The target is the dihydrolipoamide acyltransferase component of a bacterial branched-chain alpha-keto acid dehydrogenase complex. The site spans several strands and adjoining loops, where acidic side chains lie among nonpolar ones.

Target sequence: MAEISFPLPDLGEGLIDATVLEWIVAVGDQVERNQPLVEVETTKSSLELPSPQAGKVLRIHGEPGDTINVGEELIVFEVADDTAGIVGTVPQEAAPKRRVRLSANLDED

The binder is a nanobody (VHH), with this starting sequence: QVQLQESGGGLEQPGGSLRLSCATSGVISDFLIVGWYRQAPGKQRELVATFTRLGSTYYADFVEGRFTISRDNAKNTVYLQMNGLRPEDTAVYYCHARERRGRYGDFDDYWGQGTQVTVSS

Modelled complex:
């Protein structure tokens, strides 16, 4: 089994954070790719964030009313190795970008 | 306590259509999400379609545009229109609703008893 962490994604238009309005999923749920996870509000609009992949929810961050910055951990999934083994993703492997994580893009490693 | 009752299942031929209904005792527009799951013999229950509070819909890939989820808030009823039925769609179909109970991560999940859909030649 593996854990995969996903941050609040880049929302575009210079947005740097979002406020959680309501979670749609809970710890222990099995979710699918593109399934809605959470409703958030930005200075521009309200939107639902879709799941970037299938997995079982292990942790979620942010209660309704909390503000989370882009790049902060939003949700953590548990995935089976065969589910996480989609060719073309690099979930287990340190990409070259991780060696430059301290230059312009801060990754948690 | 919210109660969900499915109806509309039955026997159909490949290529046929059925409309499933789910009557709820709660206010349907207050649920965070409502939707349909199915479970075929020997398989795990799988998500078919959902309808969120904000009006977004989600469909599993296997639906391939053949099913449509909808709701009637005045009747507190969720529907699943199923067209182009295939033998692989044979399963018990369950209605699901999720309601926030109060605090962060504290939800109530409600399930119906299921309605059988059988597709055979």
């Amino acid at each position: 089994m593996a854990e995969i962490s996903f941050p609040l994604p880049d929302l575009g238009e210079g947005l740097i954070d979002a406020t959680v309005l309501e979670w749609i999923v809970a710890v222990g749920d099995q979710v699918e790719r593109n399934q809605p996870l959470v409703e958030v509000e930005t200075t521009k609009s309200s939107l639902e964030l879709p799941s970037p992949q299938a997995g079982k929810v292990l942790r979620i961050h942010g209660e309704p009313g909390d503000t989370i910055n882009v790049g902060e951990e939003l949700i953590v999934f548990e995935v089976a190795d065969d589910t996480a083994g989609i060719v073309g993703t690099v979930p287990q492997e340190a990409a070259p970008k991780r060696r430059v994580r301290l230059s312009a893009n801060l990754d948690e490693d | 306590q919210v109660q969900l009752q499915e109806s509309g299942g039955g026997l159909e031929q490949p290529g046929g259509s059925l409309r499933l209904s789910c009557a709820t005792s709660g206010v349907i527009s207050d649920f965070l999400i409502v939707g349909w799951y199915r479970q075929a013999p020997g398989k795990q229950r799988e998500l078919v379609a959902t309808f969120t509070r904000l009006g977004s819909t989600y469909y599993a890939d296997f639906v391939e545009g053949r099913f449509t989820i909808s709701r009637d808030n005045a009747k507190n009823t969720v529907y699943l229109q199923m067209n182009g039925l295939r033998p692989e769609d044979t399963a018990v179909y369950y209605c699901h609703a999720r309601e926030r109970r109060g605090r962060y991560g504290d939800f109530d999940d409600y399930w119906g008893q299921g309605t059988q859909v059988t597709v055979s030649s």

Residues are numbered sequentially along each chain, without an antibody numbering scheme, and every swap is in the binder. All structures and binding effects described here are computational predictions, and none was measured.

In the starting model, CDR1 residues L32 and I33 rest against target E22 and I24. In CDR2, R53 forms a salt bridge with target E39, L54 lies against target E39 and E48, T52 and S56 hydrogen-bond to target E48, and Y58 covers target N34, Q35 and P36. In CDR3, R98 and R100 pair with target D29 and E22, respectively, while Y104 and F107 flank target W23. Each step modifies the best design so far and is compared with it.

The first step, L54I+R100E, is computed to be unfavorable. The variant cannot be placed reliably on the target, so its contacts are unknown. Binder R100 had paired with target E22, and a glutamate there would plausibly be repelled, although the change in shape at position 54 may also contribute.

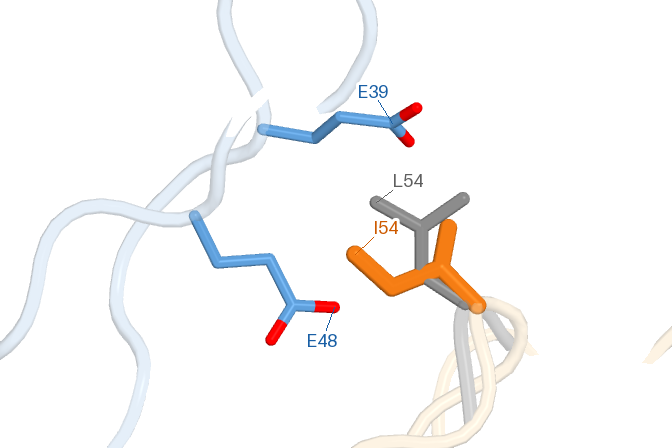
L54I near target E39 and E48, overlaid on the earlier pose, with the old side chain in gray, the new one in orange and target residues in blue. Only one of the repeated predictions is pictured each time, with dashes for its possible hydrogen bonds; the text goes by what most predictions agree on, which may be fewer bonds.

L54F+Y58Q is expected to reduce affinity, and again no dependable binding mode emerges. Phenylalanine adds bulk beside target E39 and E48, while glutamine removes the flat ring that covered target N34 to P36. Either could be responsible, and the starting design is retained.

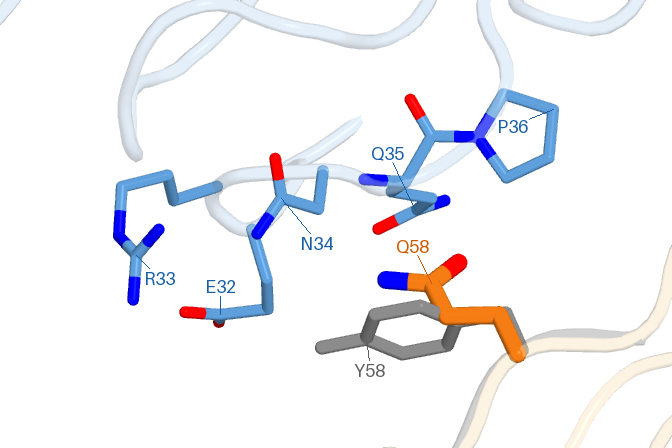
Y58Q overlaid on the earlier pose, beside target E32 to P36.

Y58F+G105P is computed to be favorable and becomes the best design so far. Binder F58 keeps the tyrosine's contacts and also reaches target E32, suggesting that this loop needs no hydroxyl on the ring. Neither glycine nor proline at 105 touches the target consistently. Proline may stiffen CDR3, but the effects of the two swaps cannot be separated.

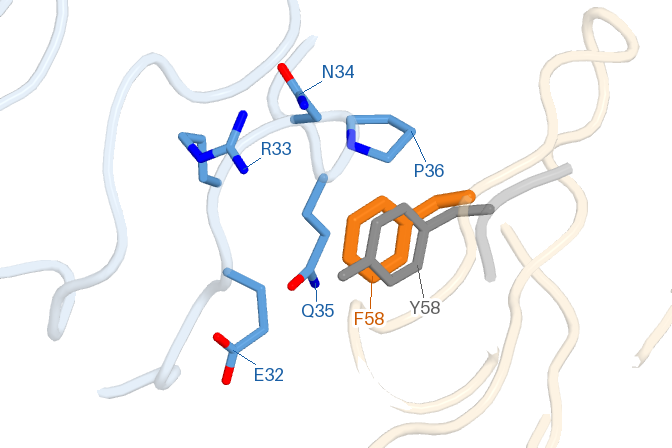
Y58F beside target E32, R33, N34, Q35 and P36.

The next step, L54R+Y104F, is expected to enhance affinity, and both swaps are carried forward. Like the leucine, binder R54 lies along target E39 and E48, but it trades contact with target L47 for contact with S46, including a hydrogen bond to its backbone. A long, positive side chain plausibly suits these acidic surroundings, even without a salt bridge. Binder F104 meets target W23, E63 and P64, as the tyrosine did in the preceding design.

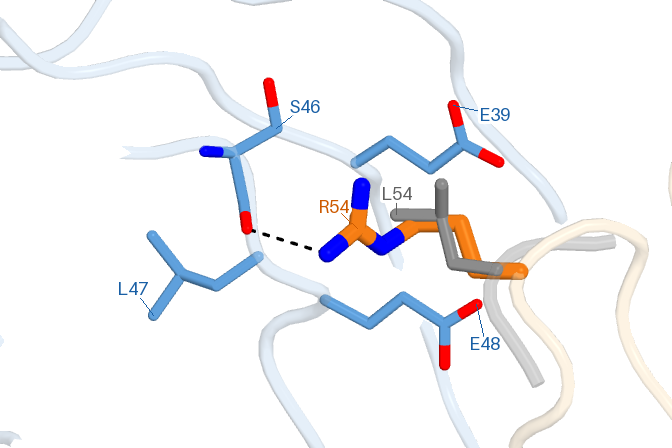
L54R among target E39, S46, L47 and E48.

With S56T+P105L, predicted affinity is essentially unchanged, and neither swap is adopted. Binder T56 preserves the hydrogen bond to target E48. L105 reaches target W23 and I60, which proline did not, and binder F104 adds contact with target G62. The extra nonpolar contact brings no net gain, perhaps because the threonine carries an offsetting cost.

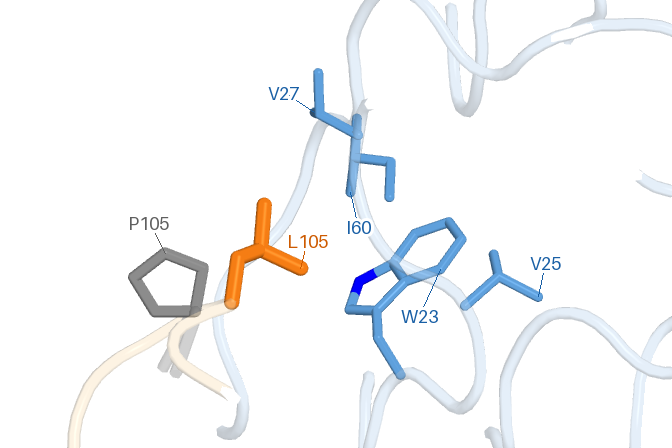
P105L near target W23, V25, V27 and I60.

R100N+F104Y is computed to be unfavorable. Binder N100 still touches target E22, but a hydrogen bond replaces the salt bridge. Y104 keeps the phenylalanine's contacts and adds target I60. The weaker electrostatic pairing or the cost of accommodating a hydroxyl near nonpolar residues could account for the decline.

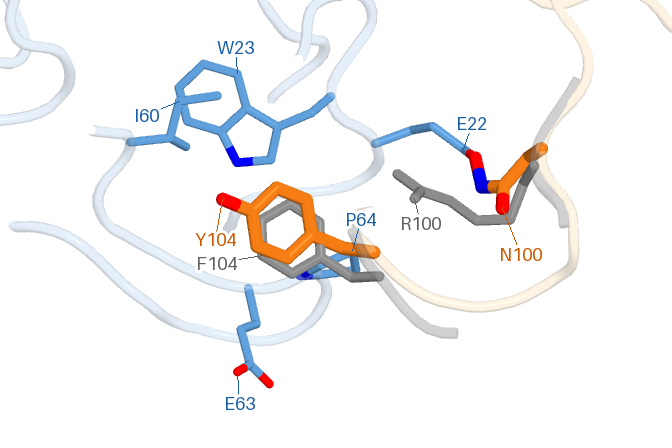
F104Y and R100N with target E22, W23, I60, E63 and P64.

A reduction in affinity is also expected for R54L+R100H. Returning to leucine at 54 gives up the backbone hydrogen bond to target S46, and binder H100 offers target E22 a hydrogen bond in place of a salt bridge. Together the swaps remove positive charge from an interface with an acidic partner, which may explain the result.

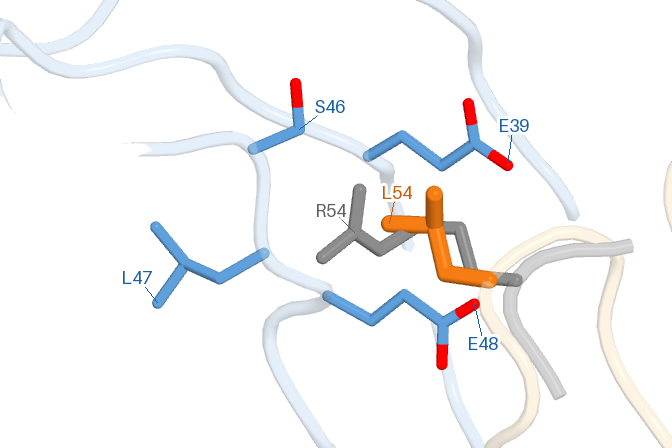
R54L beside target E39, S46, L47 and E48.

F58V+R100Y is computed to be strongly unfavorable. Valine retains only target P36 from the loop that F58 covered, while Y100 leans on target E22 and hydrogen-bonds to the backbone of target W23. Binder R53 leaves target E39 for E22, and binder I33 and Y37 pick up target P36 and Q35, respectively. These new contacts apparently do not make up for the lost ring coverage and altered charge pairing.

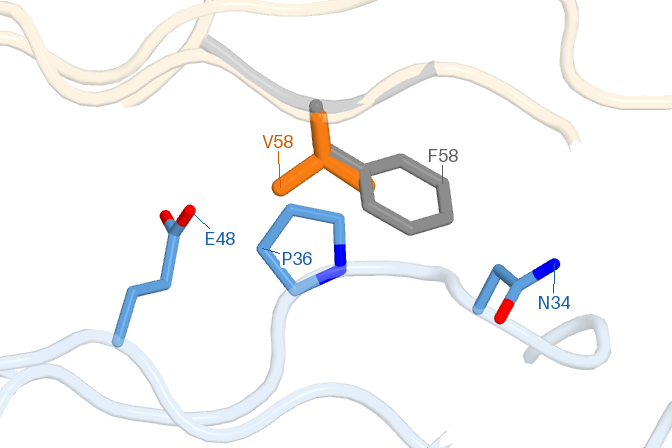
F58V near target N34, P36 and E48, with the old binder overlaid on the new pose.

L32K+F58P+F104M is expected to reduce affinity sharply, and the model gives no trustworthy arrangement of the complex. The step removes the rings that met target P36 and W23 and puts a charge in place of the leucine beside target E22. Proline may also distort the backbone at 58, so no single cause can be assigned.

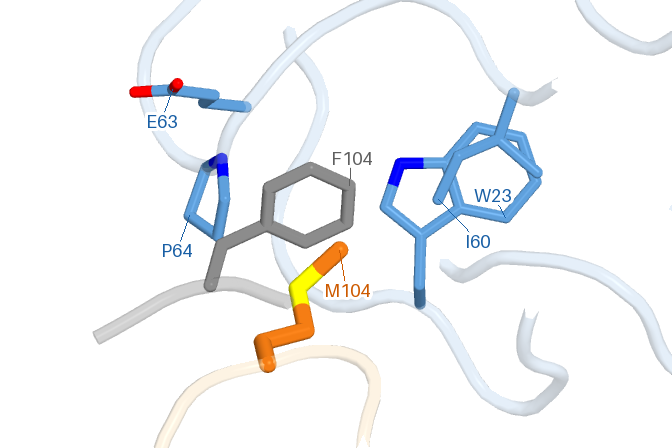
F104M with target W23, I60, E63 and P64.

For T52F+R53D+F104R, the computed effect is very unfavorable. Binder F52 touches target I24 and P36 but cannot make the threonine's hydrogen bond to target E48. D53 loses the salt bridge to target E39, and R104 fails to engage the patch around target W23. Binder R54 also lets go of target S46 and E48. A new salt bridge between binder D61 and target R33 seems too little compensation for losses in both CDR2 and CDR3.

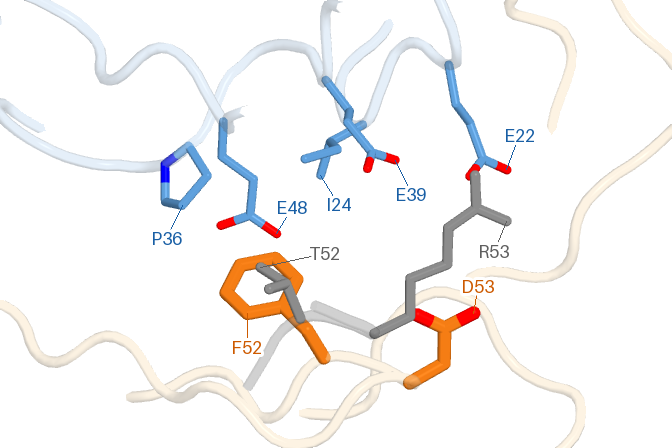
T52F and R53D among target E22, I24, P36, E39 and E48.

R53K+F104Y is expected to reduce affinity. The binder shifts on the target, and K53, despite keeping the positive charge, makes no lasting contact. Y104 touches the same target residues as F104. This suggests that pairing with target E39 depends on arginine's reach and geometry, although a cost from the tyrosine cannot be excluded.

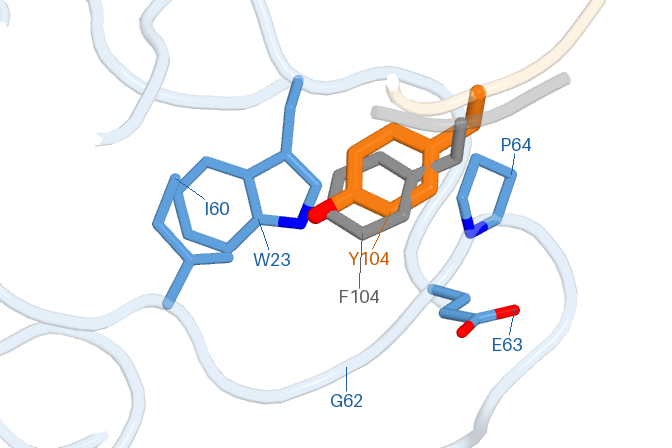
F104Y beside target W23, I60, G62, E63 and P64.

The computed effect of R53L+F58G is unfavorable. Neither new residue engages the target, so both the salt bridge to target E39 and the ring's coverage of the loop disappear. The binder settles differently: its I33 and T50 meet target P36, its Y59 backbone hydrogen-bonds to target N34, and its R54 loses target S46. Neighboring residues thus appear to substitute only partly for the missing side chains.

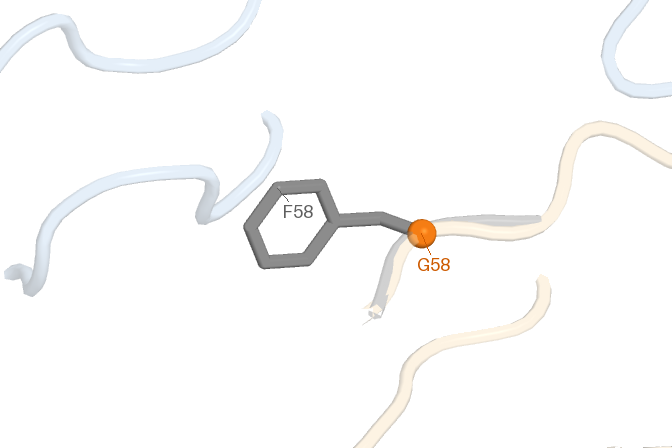
F58G, with the old binder overlaid on the new pose and no target residue close enough to be drawn.

A large loss of affinity is expected from R54K+R100E. Binder K54 stays near target E39 and E48 and hydrogen-bonds to target S46, but E100 brings a negative charge close to target E22. The pose moves, and binder R53 switches from target E39 to E22. Repulsion is a likely contributor, though the lysine's share is unresolved.

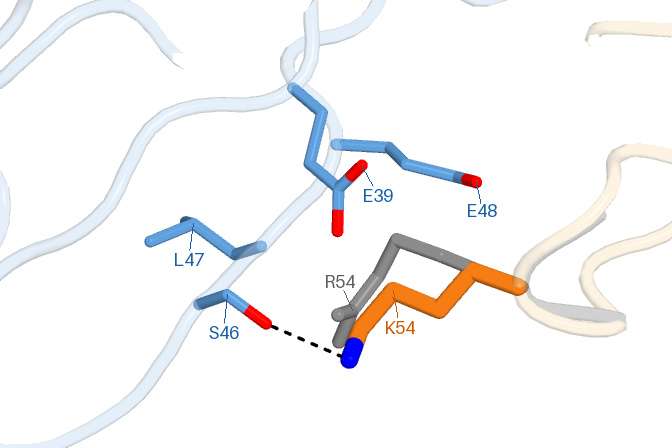
R54K with target E39, S46, L47 and E48.

F58N+R98Q is computed to be highly unfavorable, leaving the binder's position uncertain. R98 had both paired with target D29 and hydrogen-bonded to the backbone of target I24. The shorter, neutral glutamine is unlikely to do both, and asparagine offers the target loop much less surface than F58.

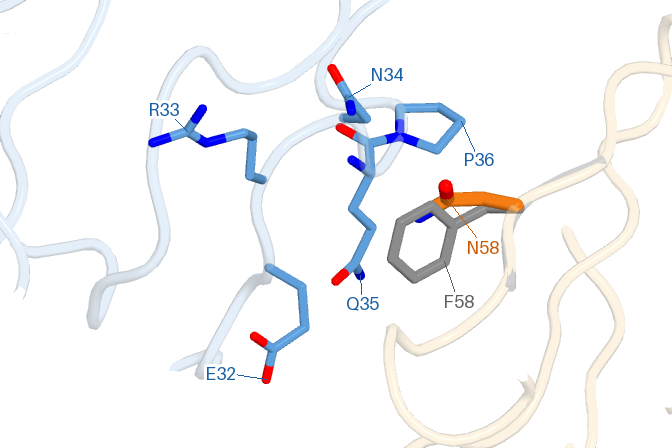
F58N overlaid on the earlier pose, near target E32 to P36.

L32S+R54V+F58H is expected to reduce affinity substantially. Binder S32 still touches target E22, but V54 keeps only target E48. H58 hydrogen-bonds to target E32 and contacts Q35 and P36, while losing N34. Binder R53 gains a salt bridge to target E22. All three replacements are smaller, and the new polar contacts probably fail to offset the reduced packing.

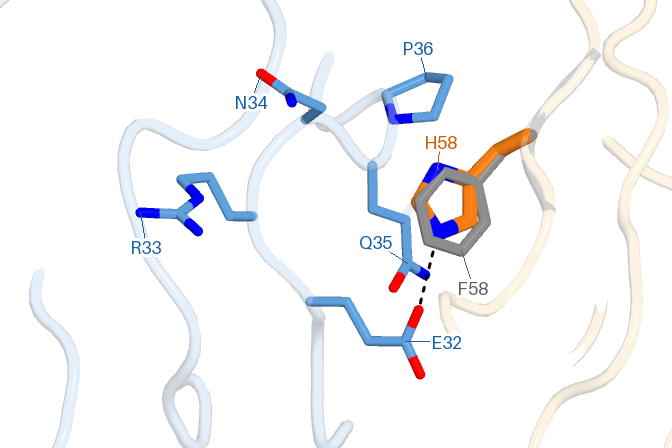
F58H near target E32 to P36, with the old binder overlaid on the new pose.

The combination L32F+F58V+F104I is computed to be strongly unfavorable and yields no well-defined complex. The branched side chains at 58 and 104 are hydrophobic, but may lack the broad faces needed against target P36 and W23. The added bulk at 32 could also interfere.

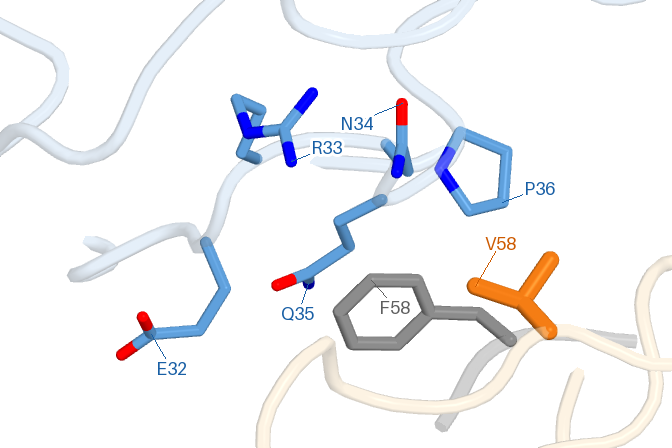
F58V beside target E32, R33, N34, Q35 and P36.

I33V+R100I+P105L is expected to enhance affinity and becomes the best design so far. Binder V33 keeps contact with target I24, which binder L32 now also reaches. I100 rests against target E22 without a salt bridge, showing that this charge pair is dispensable in the model. L105 meets target W23 and I60. Better nonpolar packing is a plausible explanation, but P105L gave no net gain alongside S56T, so no swap can take the credit alone.

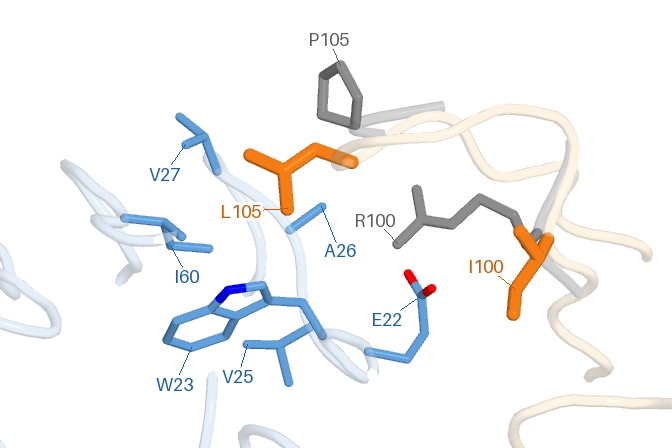
P105L and R100I with target E22, W23, V25, A26, V27 and I60.

L32E+S56L is computed to be markedly unfavorable. Binder E32 loses target I24 and places its charge next to target E22. L56 touches target P36 and E48 but forfeits the serine's hydrogen bond. Binder R53 moves from target E39 to E22, while R54 pairs with target E39 and leaves E48. Repulsion and the loss of a polar partner for target E48 probably both contribute.

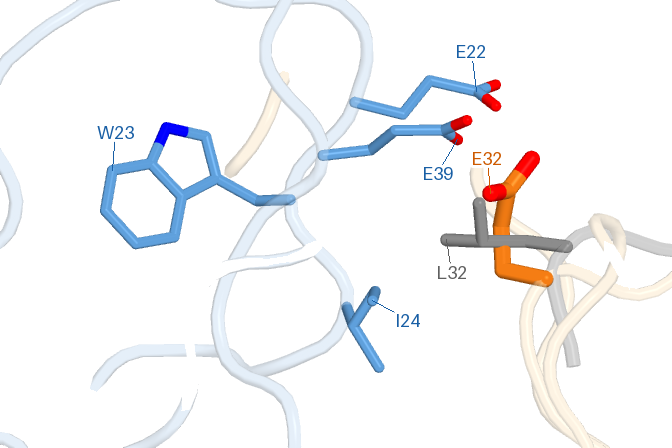
L32E near target E22, W23, I24 and E39.

R54N+F104Q is expected to reduce affinity greatly. The binder shifts, and N54 makes only a hydrogen bond to target E39, where arginine had extended to target S46 and E48. Q104 makes no sustained contact with the surface formed by target W23, I60 and G62 to P64. These amides appear to be poor substitutes for a long cation and an aromatic ring.

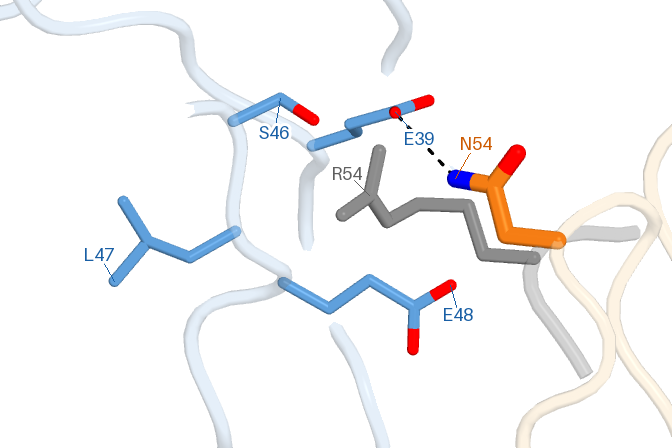
R54N among target E39, S46, L47 and E48.

The best design overall is the one produced by I33V+R100I+P105L. Relative to the start it carries I33V+L54R+Y58F+R100I+Y104F+G105L, is expected to bind far more strongly, and has a confidently modelled interface.

Final sequence: QVQLQESGGGLEQPGGSLRLSCATSGVISDFLVVGWYRQAPGKQRELVATFTRRGSTFYADFVEGRFTISRDNAKNTVYLQMNGLRPEDTAVYYCHAREIRGRFLDFDDYWGQGTQVTVSS

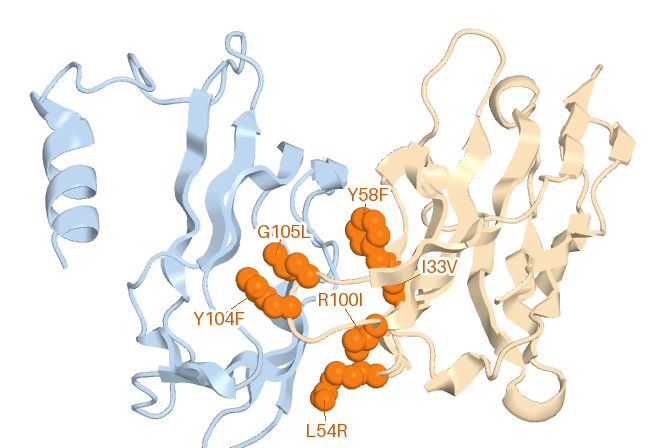
The final complex, with the target in pale blue, the binder in pale orange and side chains that differ from the start as orange spheres.

For this target, the predictions favor two phenylalanine anchors: binder F58 over the target loop around P36, and binder F104 against target W23, I60 and G62 to P64. Binder L105 and F107 add packing around target W23, while nonpolar L32, V33 and I100 cover target E22 and I24. The favored design also places arginines at 53, 98 and 103 to pair with target E39, D29 and E63, and another at 54 to reach the backbone of target S46. Small hydroxyl-bearing residues at 52 and 56 supply hydrogen bonds to target E48.

The predictions disfavor acidic residues at binder positions 32, 53 and 100, loss of the ring at 58 or 104, replacement of R53, R54 or R98, and bulky nonpolar groups at 52 or 56. Because every step combined swaps, these preferences are inferred from combinations, and those at 58 and 104 have the most repeated support.